The target was a bacterial ketosteroid isomerase-like protein: MNKQVVFYFAGAINSHDVDRICSMMTEEHTFVDAHGNRVEGRDKMKAGWNAYFQLFPDYHIELTDIFENNGTVAAFGFAGGTYKGYKTPNNQNYWRLPAAWKAIVEDGKIKLWQVYADTKVVFEVMGKNG

The starting binder was a nanobody of 121 residues: QVQLQESGGGLVQAGGSLRLSCTYSGQTSGIVRLGWFRQAPGKERETVATIGSYSDRTQYADAVKGRFTISRDNAKDTVYLEMNSLKPEDTAVYYCASRMLRGMFLKWDNWGQGTQVTVSS

Structure prediction before any mutation:
Amino acid sequence: MNKQVVFYFAGAINSHDVDRICSMMTEEHTFVDAHGNRVEGRDKMKAGWNAYFQLFPDYHIELTDIFENNGTVAAFGFAGGTYKGYKTPNNQNYWRLPAAWKAIVEDGKIKLWQVYADTKVVFEVMGKNG
Amino acid sequence: QVQLQESGGGLVQAGGSLRLSCTYSGQTSGIVRLGWFRQAPGKERETVATIGSYSDRTQYADAVKGRFTISRDNAKDTVYLEMNSLKPEDTAVYYCASRMLRGMFLKWDNWGQGTQVTVSS
């Protein structure tokens, strides 16, 4: 059942519906990026997802494998997006990378969403076109 | 953590030149832009010039175009501001900053302590 919560959470992310994403979080939700930076609290994460979708208006994740043990879910797949940086019609700002996520599910809601990825391609795209 | 340290400020007569340097260290791989900002007493901090971390795309405040040049040396983790034809209104504390994506937010969130530039008439 916790795998299904994570599957639906990914669907909410892919819909870019921030209210729906936040409705699936615990109040004390924690996001951890691939570099260990933390964003704490559902309200701050609402602002975070709004900001993130402005940076990557087509952000998308694809979960290819999902495993669970007790309240911990491990998901594997890909993430991608196009950086909306300096305005250029022809810029090559698209990125796609393999990724994994650790989620902790508590009472049917996401308490932790932690990303594991080599973000080099994203920072290179942003550094070239920011 | 990114640490930034400015140098090269000082007192100079109008029409003169200065070169500011800023070294950055720590977890620098996520820097997407570097920039110089300034703040005169009683005024808000304003952008002076910015440059991409992996591109030569620069932006300048209108007040400094043609007089100031931003550049970087990634081998030395250093960003520079060449200031020519200085005017008394350029008098300010100059800050170096880096723009990074942390968590889900892209912002200018690492700042040096500043270096004073004073242009006498």
């Amino acid at each position: 059942m916790n795998k299904q919560v994570v599957f639906y959470f990914a669907g909410a992310i892919n819909s870019h519906d921030v209210d729906r994403i936040c409705s699936m979080m615990t109040e004390e939700h924690t996001f951890v990026d691939a570099h260990g930076n933390r964003v704490e609290g559902r309200d701050k994460m609402k602002a975070g997802w709004n900001a993130y979708f402005q940076l990557f208006p087509d952000y998308h994740i694809e979960l290819t494998d999902i495993f669970e043990n007790n309240g911990t879910v491990a998901a594997f797949g890909f993430a991608g997006g196009t950086y909306k940086g300096y305005k250029t019609p022809n810029n090559q700002n698209y990125w796609r990378l393999p990724a994994a996520w650790k989620a902790i599910v508590e009472d049917g809601k996401i308490k932790l969403w932690q990303v594991y990825a080599d973000t080099k391609v994203v920072f290179e795209v942003m550094g070239k076109n920011g | 953590q990114v640490q930034l340290q400015e140098s090269g400020g000082g007192l100079v007569q109008a029409g003169g030149s200065l070169r500011l340097s800023c070294t950055y260290s720590g977890q620098t791989s996520g820097i997407v832009r570097l920039g110089w900002f300034r703040q005169a007493p009683g005024k808000e901090r304003e952008t002076v010039a910015t440059i991409g971390s992996y591109s030569d795309r620069t932006q300048y405040a209108d007040a400094v175009k043609g007089r100031f040049t931003i550049s970087r040396d990634n081998a030395k983790d250093t960003v520079y501001l060449e200031m020519n034809s200085l005017k008394p209104e350029d008098t300010a504390v100059y800050y170096c900053a880096s723009r990074m994506l942390r968590g889900m937010f892209l912002k200018w969130d690492n700042w040096g302590q500043g270096t004073q530039v004073t242009v006498s008439s």

The site comprised a helical stretch of the target from K44 to L55, neighbouring strand and loop residues including F31, D33, H35 and N37, and the C-terminal segment from F123 to G130. Residues are numbered sequentially along each chain, rather than by an antibody scheme. All structures and effects on binding described here came from computational prediction, and none was measured.

In the starting model, the binder's CDR3 covered the largely nonpolar part of the site, with M104 and F105 against the helical stretch and L101 and L106 reaching target M126. CDR1 and CDR2 met the C-terminal segment, where binder R33, Y54 and R57 formed hydrogen bonds to the target's backbone.

## Round 1: Y54V and R102D

The pair Y54V and R102D came out far behind the starting design in the prediction. Binder Y54, in CDR2, had rested against target G127 and K128, with a hydrogen bond between its backbone and that of G127, while R102 in CDR3 had touched target N37. The variant could not be placed confidently, so the effect of shrinking one side chain could not be separated from that of reversing the other's charge.

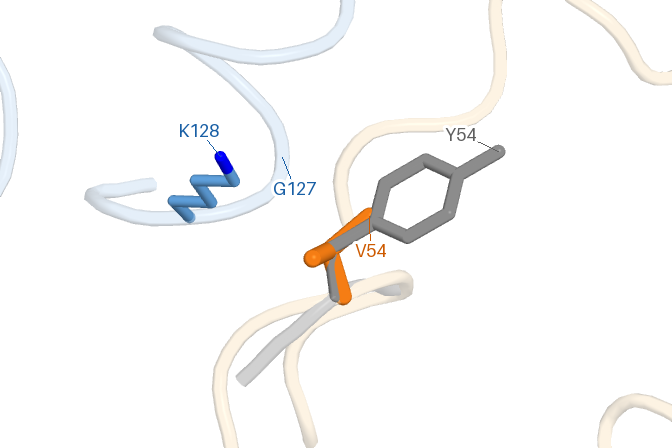
Y54V laid onto the earlier design's pose near target G127 and K128, with the old side chain gray, the new one orange and the target's residues blue. Each close-up shows one of several predicted models, with close polar atoms joined by dashes; the text counts only contacts that most of the models share.

## Round 2: Y54F and M104G

Combining Y54F with M104G also put the design far behind, with no reliable predicted pose. Phenylalanine removed only the hydroxyl at binder position 54, whereas glycine removed the whole side chain that had nestled among target F31, M45, G48, W49 and Y52. Emptying that hydrophobic pocket was the more plausible cause, although neither substitution was tested alone.

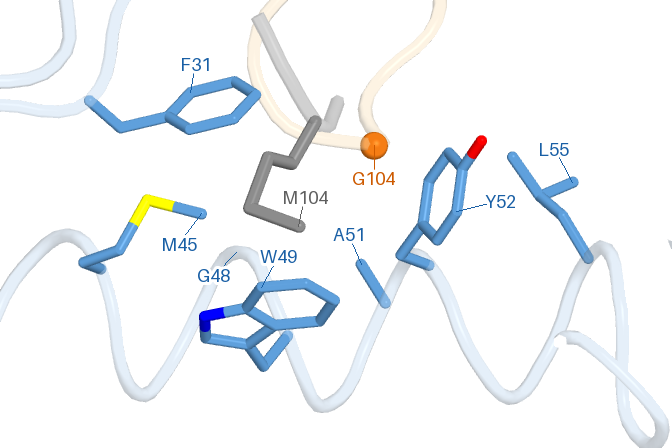
M104G with target F31, M45, G48, W49, A51, Y52 and L55.

## Round 3: S29N

S29N came out about level with the starting design and was not kept. Both serine and asparagine at this CDR1 position only grazed target F123, suggesting that a small polar side chain at the rim contributed little either way.

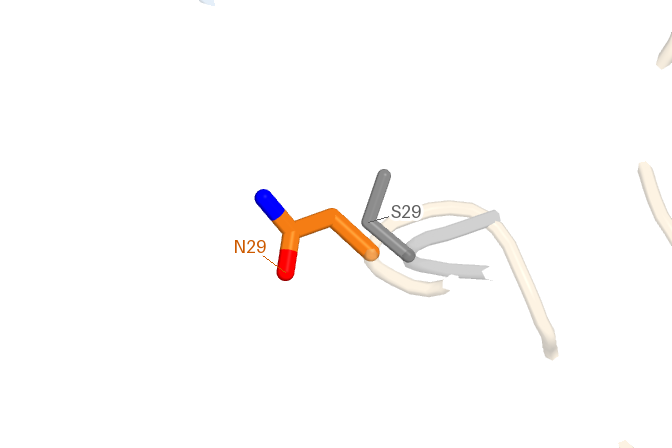
S29N, with no target residue close enough to be drawn.

## Round 4: S55G and L106V

With S55G and L106V, the prediction fell far behind. In CDR2, glycine lost the contact that serine had made with target K128. In CDR3, leucine had spanned target L55 and M126, but the shorter valine reached only L55. Binder R57 gained a contact with target N129, while binder Y54 lost its backbone hydrogen bond to G127. Together, the smaller side chains appeared to loosen the hold on the target's C-terminal segment.

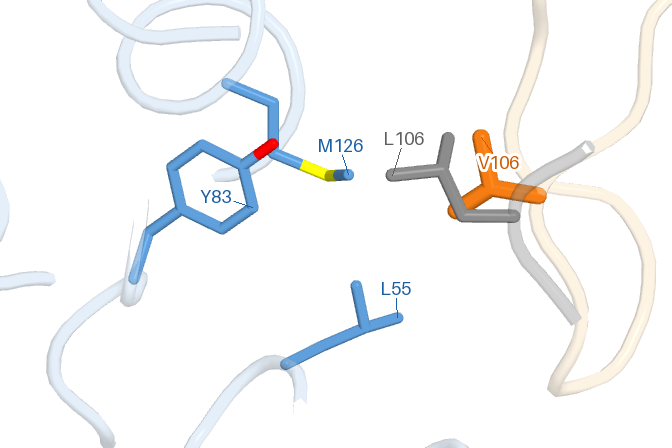
L106V with target L55, Y83 and M126.

## Round 5: R33H and Y54W

R33H together with Y54W finished far behind the starting design. Arginine in CDR1 had hydrogen-bonded to the backbone of target G130, whereas the shorter histidine merely brushed M126 and G130. Tryptophan lay against target E124 and K128 but lacked the tyrosine's backbone bond to G127. Binder R57 also lost its bond to G130, and F105 its contact with target K44. The missing hydrogen bonds probably mattered, though either substitution could have been responsible.

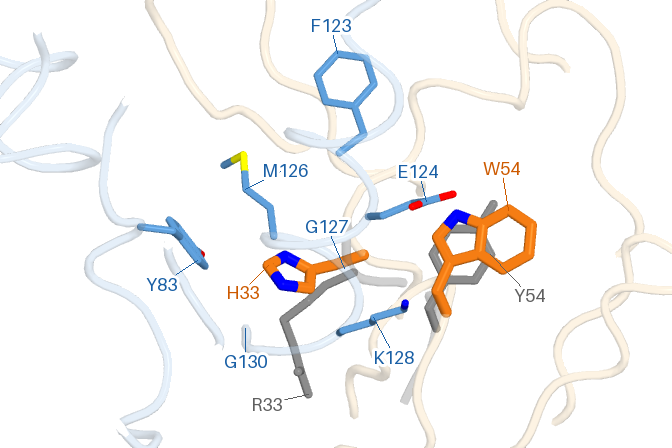
Y54W and R33H with target Y83, F123, E124, M126, G127, K128 and G130.

## Round 6: M104V and L106D

The CDR3 substitutions M104V and L106D left the design far behind, and its position on the target was uncertain. Valine is shorter than methionine and branches close to the backbone, so it may have filled the pocket by target W49 and Y52 poorly. Aspartate would have brought a charge to the nonpolar surface of target L55 and M126, where burial is costly.

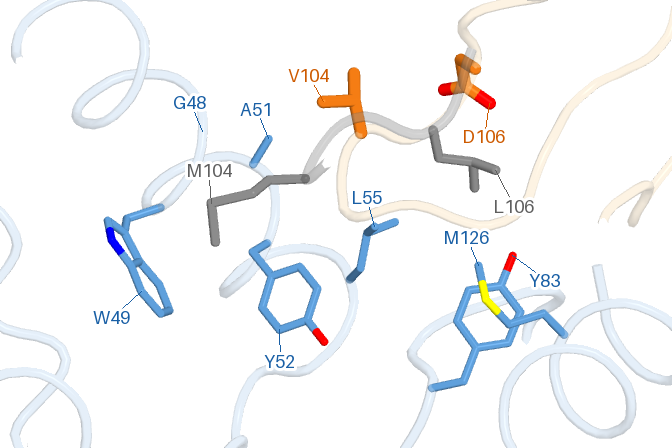
M104V and L106D laid onto the earlier design's pose, with target G48, W49, A51, Y52, L55, Y83 and M126.

## Round 7: Y54D and M104W

The variant carrying Y54D and M104W came out far behind, again without a dependable pose. Aspartate removed the ring that had covered target G127 and K128 and would have placed a negative charge near target E124. Tryptophan may have been too bulky and rigid for the pocket that held the flexible methionine. Both explanations remained conjectural.

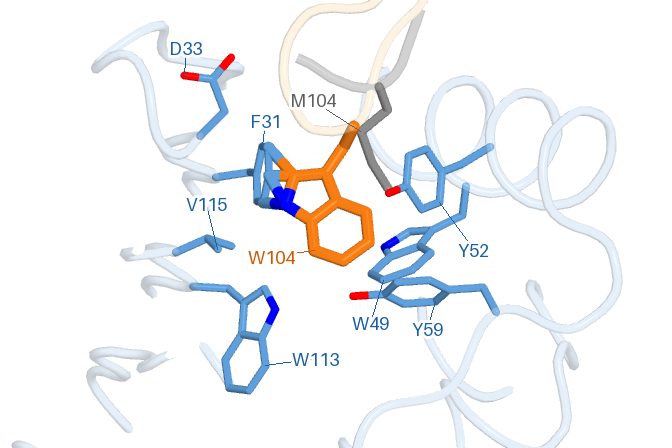
M104W with target F31, D33, W49, Y52, Y59, W113 and V115.

## Round 8: G30R

G30R made no appreciable difference to the prediction and was set aside. Glycine in CDR1 had scarcely reached target F123, while arginine lay against both H35 and F123. There was evidently room for a side chain, but the added contact brought no advantage, perhaps because partly burying a charge offset it.

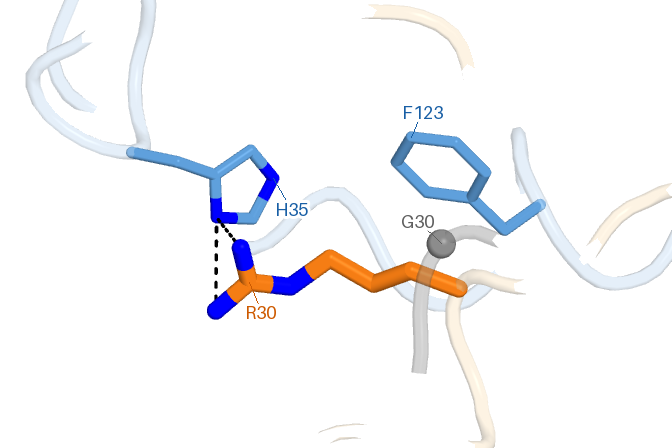
G30R with target H35 and F123.

## Round 9: V32G and S55L

Introducing V32G and S55L sent the design far behind and yielded no convincing complex. Glycine removed the CDR1 side chain that had leaned on target M126 and may have made the loop more flexible. Leucine replaced a small polar CDR2 residue beside target K128 with a larger hydrophobic one. Lost packing, crowding or both could have accounted for the result.

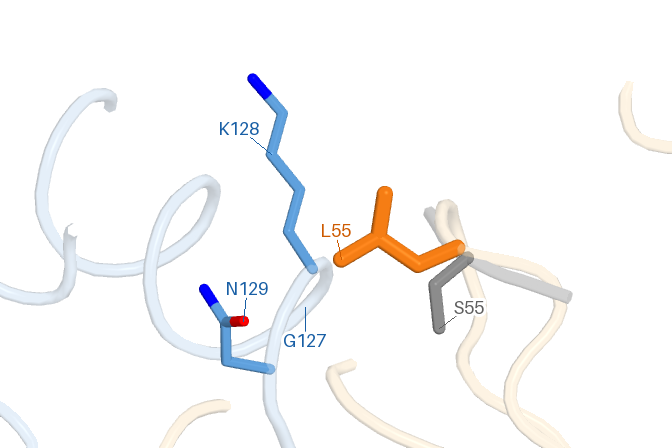
S55L laid onto the earlier design's pose, with target G127, K128 and N129.

## Round 10: R33N

On its own, R33N came out far behind the starting design. Asparagine hardly touched target G130 and lost the hydrogen bond to its backbone. The losses extended to binder R57, which no longer bonded to G130, and to binder L101 and L106, which parted from target F123 and M126, respectively. Since histidine had also failed to make the bond, arginine's reach seemed important for holding the target's C-terminus in place.

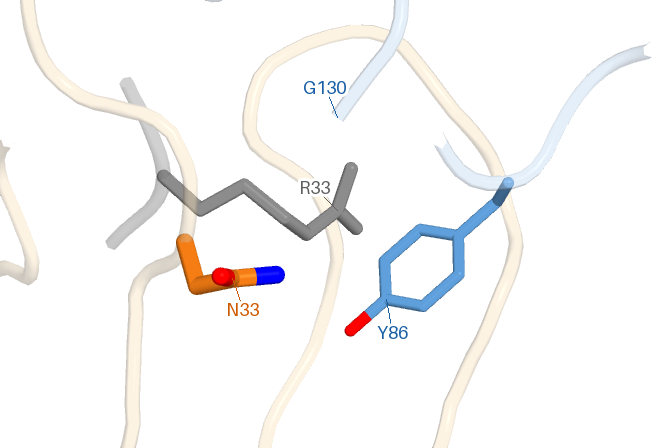
R33N with target Y86 and G130.

## Round 11: L101Y and M104I

L101Y paired with M104I fell far behind, and the modelled pose was unreliable. Tyrosine added bulk and a hydroxyl where binder L101 had fitted against target F123 and M126. Isoleucine preserved the hydrophobicity of binder M104 but not its unbranched shape. The result suggested that nonpolar surface alone was insufficient at one or both of these CDR3 positions.

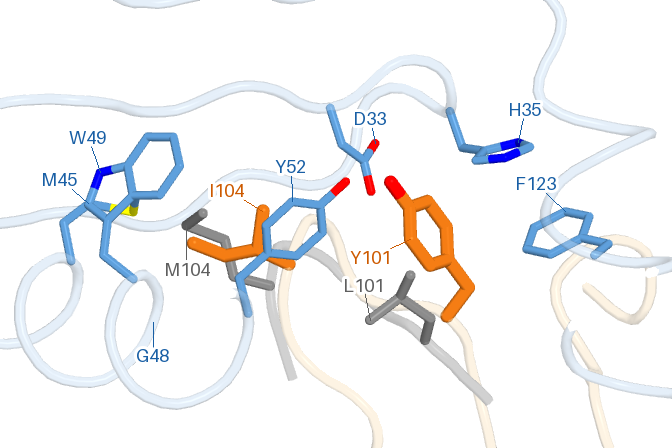
M104I and L101Y with target D33, H35, M45, G48, W49, Y52 and F123.

## Round 12: S53K and L101K

The two lysine substitutions, S53K and L101K, came out far behind as well, with no trustworthy placement of the binder. Serine in CDR2 had only skimmed target G127, whereas leucine in CDR3 had been pressed against target F123 and M126. A charge on that hydrophobic patch was a likely liability, although the lysine at position 53 may have contributed.

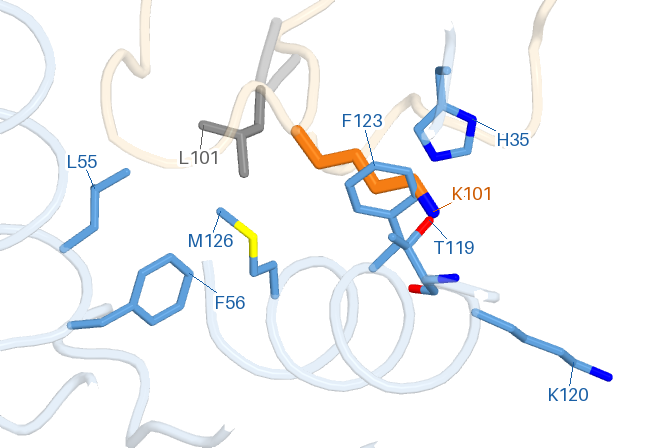
L101K laid onto the earlier design's pose, with target H35, L55, F56, T119, K120, F123 and M126.

## Round 13: G30L and G52A

G30L and G52A together came out ahead in the prediction, and both were carried forward in the best design so far. Where glycine had only grazed target F123, leucine in CDR1 packed against H35 and F123. Alanine in CDR2 remained marginal, brushing target G127 and now K128. Nearby, binder V32 gained contact with target F123, S53 formed a backbone hydrogen bond with G127, and Y54 reached E124, although R57 lost its bond to G130.

Arginine at position 30 had touched the same target residues without benefit. The gain may therefore have come from leucine's better match to an aromatic surface, from alanine settling CDR2, or from both.

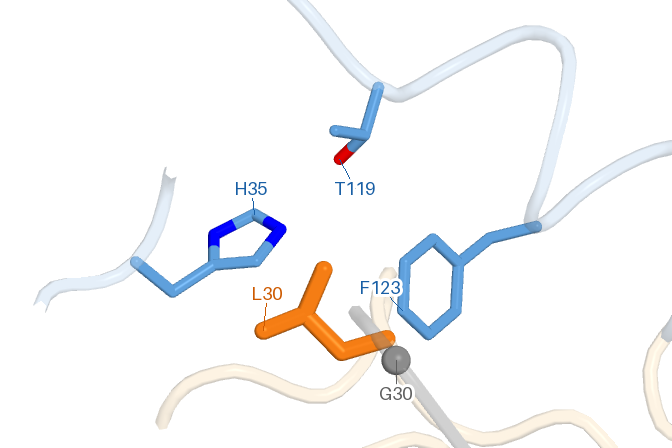
G30L with target H35, T119 and F123.

## Round 14: L101N

L101N dropped far behind the best design so far and could not be positioned with confidence. In that design, the binder's leucine had sat against target F56, F123 and M126. Asparagine is similar in size but polar, and these side chains offered it little hydrogen bonding. This single substitution supported a need for a fitted hydrophobic residue, consistent with the earlier tyrosine and lysine variants.

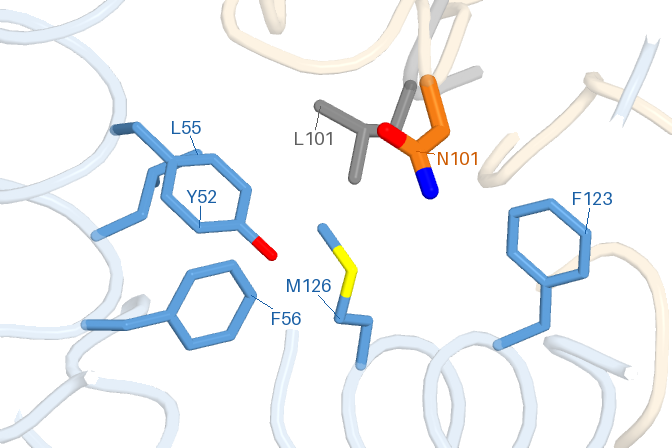
L101N with target Y52, L55, F56, F123 and M126.

## Round 15: G103I

The prediction placed G103I far behind the best design so far, with no credible pose. The backbone of this CDR3 glycine had hydrogen-bonded to target D33. A branched side chain probably obstructed that close approach or disfavored the loop conformation that presented the adjacent M104 and F105.

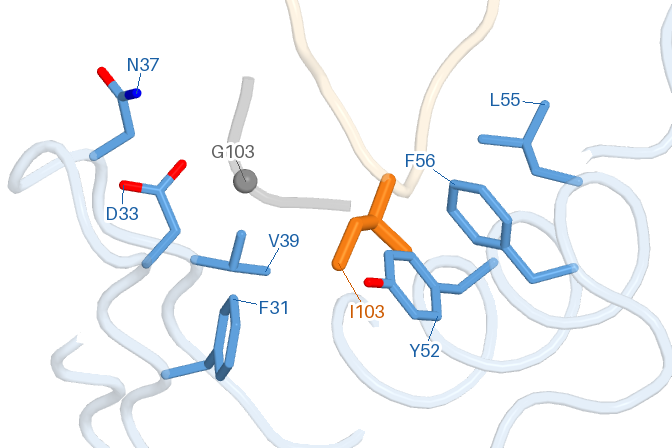
G103I laid onto the earlier design's pose, with target F31, D33, N37, V39, Y52, L55 and F56.

## Round 16: Y54R

Y54R came out ahead and was retained in the best design so far. Arginine preserved the tyrosine's contacts with target F123, E124, G127 and K128, including the backbone bond to G127. It added a salt bridge with E124 and a hydrogen bond to the backbone of F123. Its long chain apparently replaced the ring's packing while its charged tip found polar partners. Valine, phenylalanine, tryptophan and aspartate could not have supplied that salt bridge, although each had been tried only alongside another substitution.

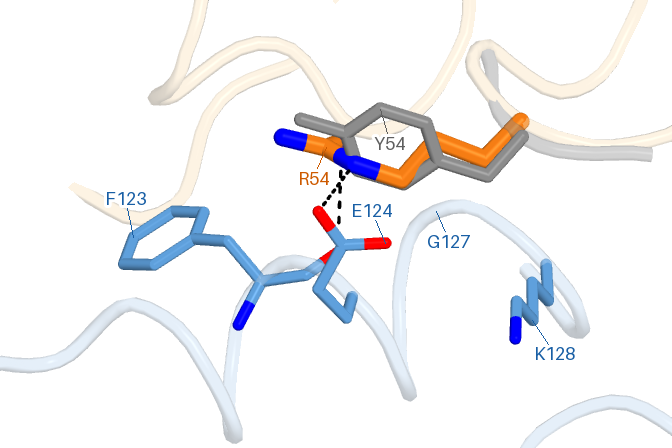
Y54R with target F123, E124, G127 and K128.

## Round 17: L30F

L30F came out behind the best design so far, and leucine was kept. Phenylalanine met the same target residues, H35 and F123, so the contacts did not explain the decline. The larger, rigid ring may simply have fitted less well.

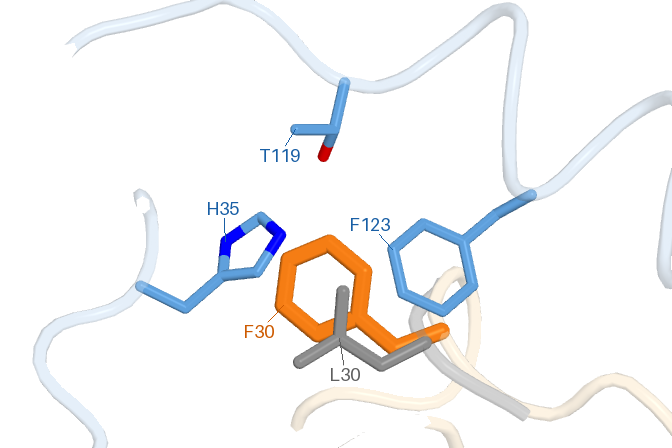
L30F with target H35, T119 and F123.

## The resulting design

The best design overall carried G30L, G52A and Y54R: QVQLQESGGGLVQAGGSLRLSCTYSGQTSLIVRLGWFRQAPGKERETVATIASRSDRTQYADAVKGRFTISRDNAKDTVYLEMNSLKPEDTAVYYCASRMLRGMFLKWDNWGQGTQVTVSS

It came out far ahead of the starting design, with a confidently predicted interface. Its CDR3 kept the original contacts, while in CDR2, S55 now hydrogen-bonded to the backbone of target K128 and R57 to target N129.

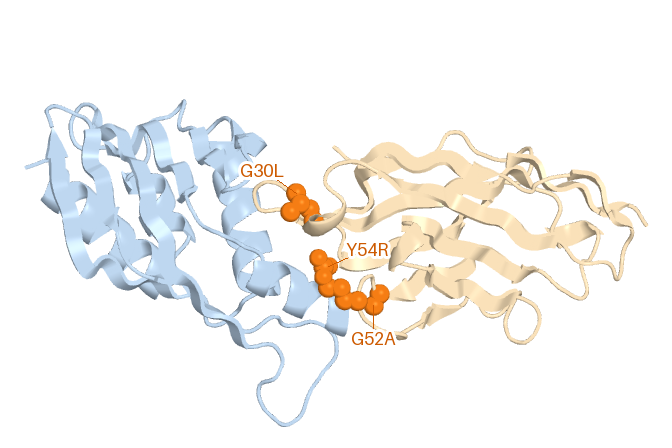
The whole final complex, with the target pale blue, the binder pale orange and the side chains that differ from the start shown as orange spheres.

## What the target asked of a binder

The predictions favored a closely fitted, hydrophobic CDR3, with binder L101 against target F56, F123 and M126, and G103 leaving room for a backbone bond to target D33. They also supported keeping binder M104 in the pocket by target W49 and Y52, and L106 across target L55 and M126, although these were altered only in paired substitutions. Binder F105 covered the helix from target K44 to A51 but was never varied.

Along the target's C-terminal segment, the predictions favored long, positively charged side chains: binder R33 reaching the backbone of G130, and R54 pairing with E124 while CDR2 bonded to the backbone of G127. At the rim, leucine at binder position 30, introduced with alanine at 52, was preferred to phenylalanine beside target H35 and F123.

The changes to avoid, on this computed evidence, were a polar residue at binder position 101, bulk at 103 and a shorter side chain at 33. Less certainly, the predictions also argued against reshaping M104, shortening or charging L106, and altering V32 or S55.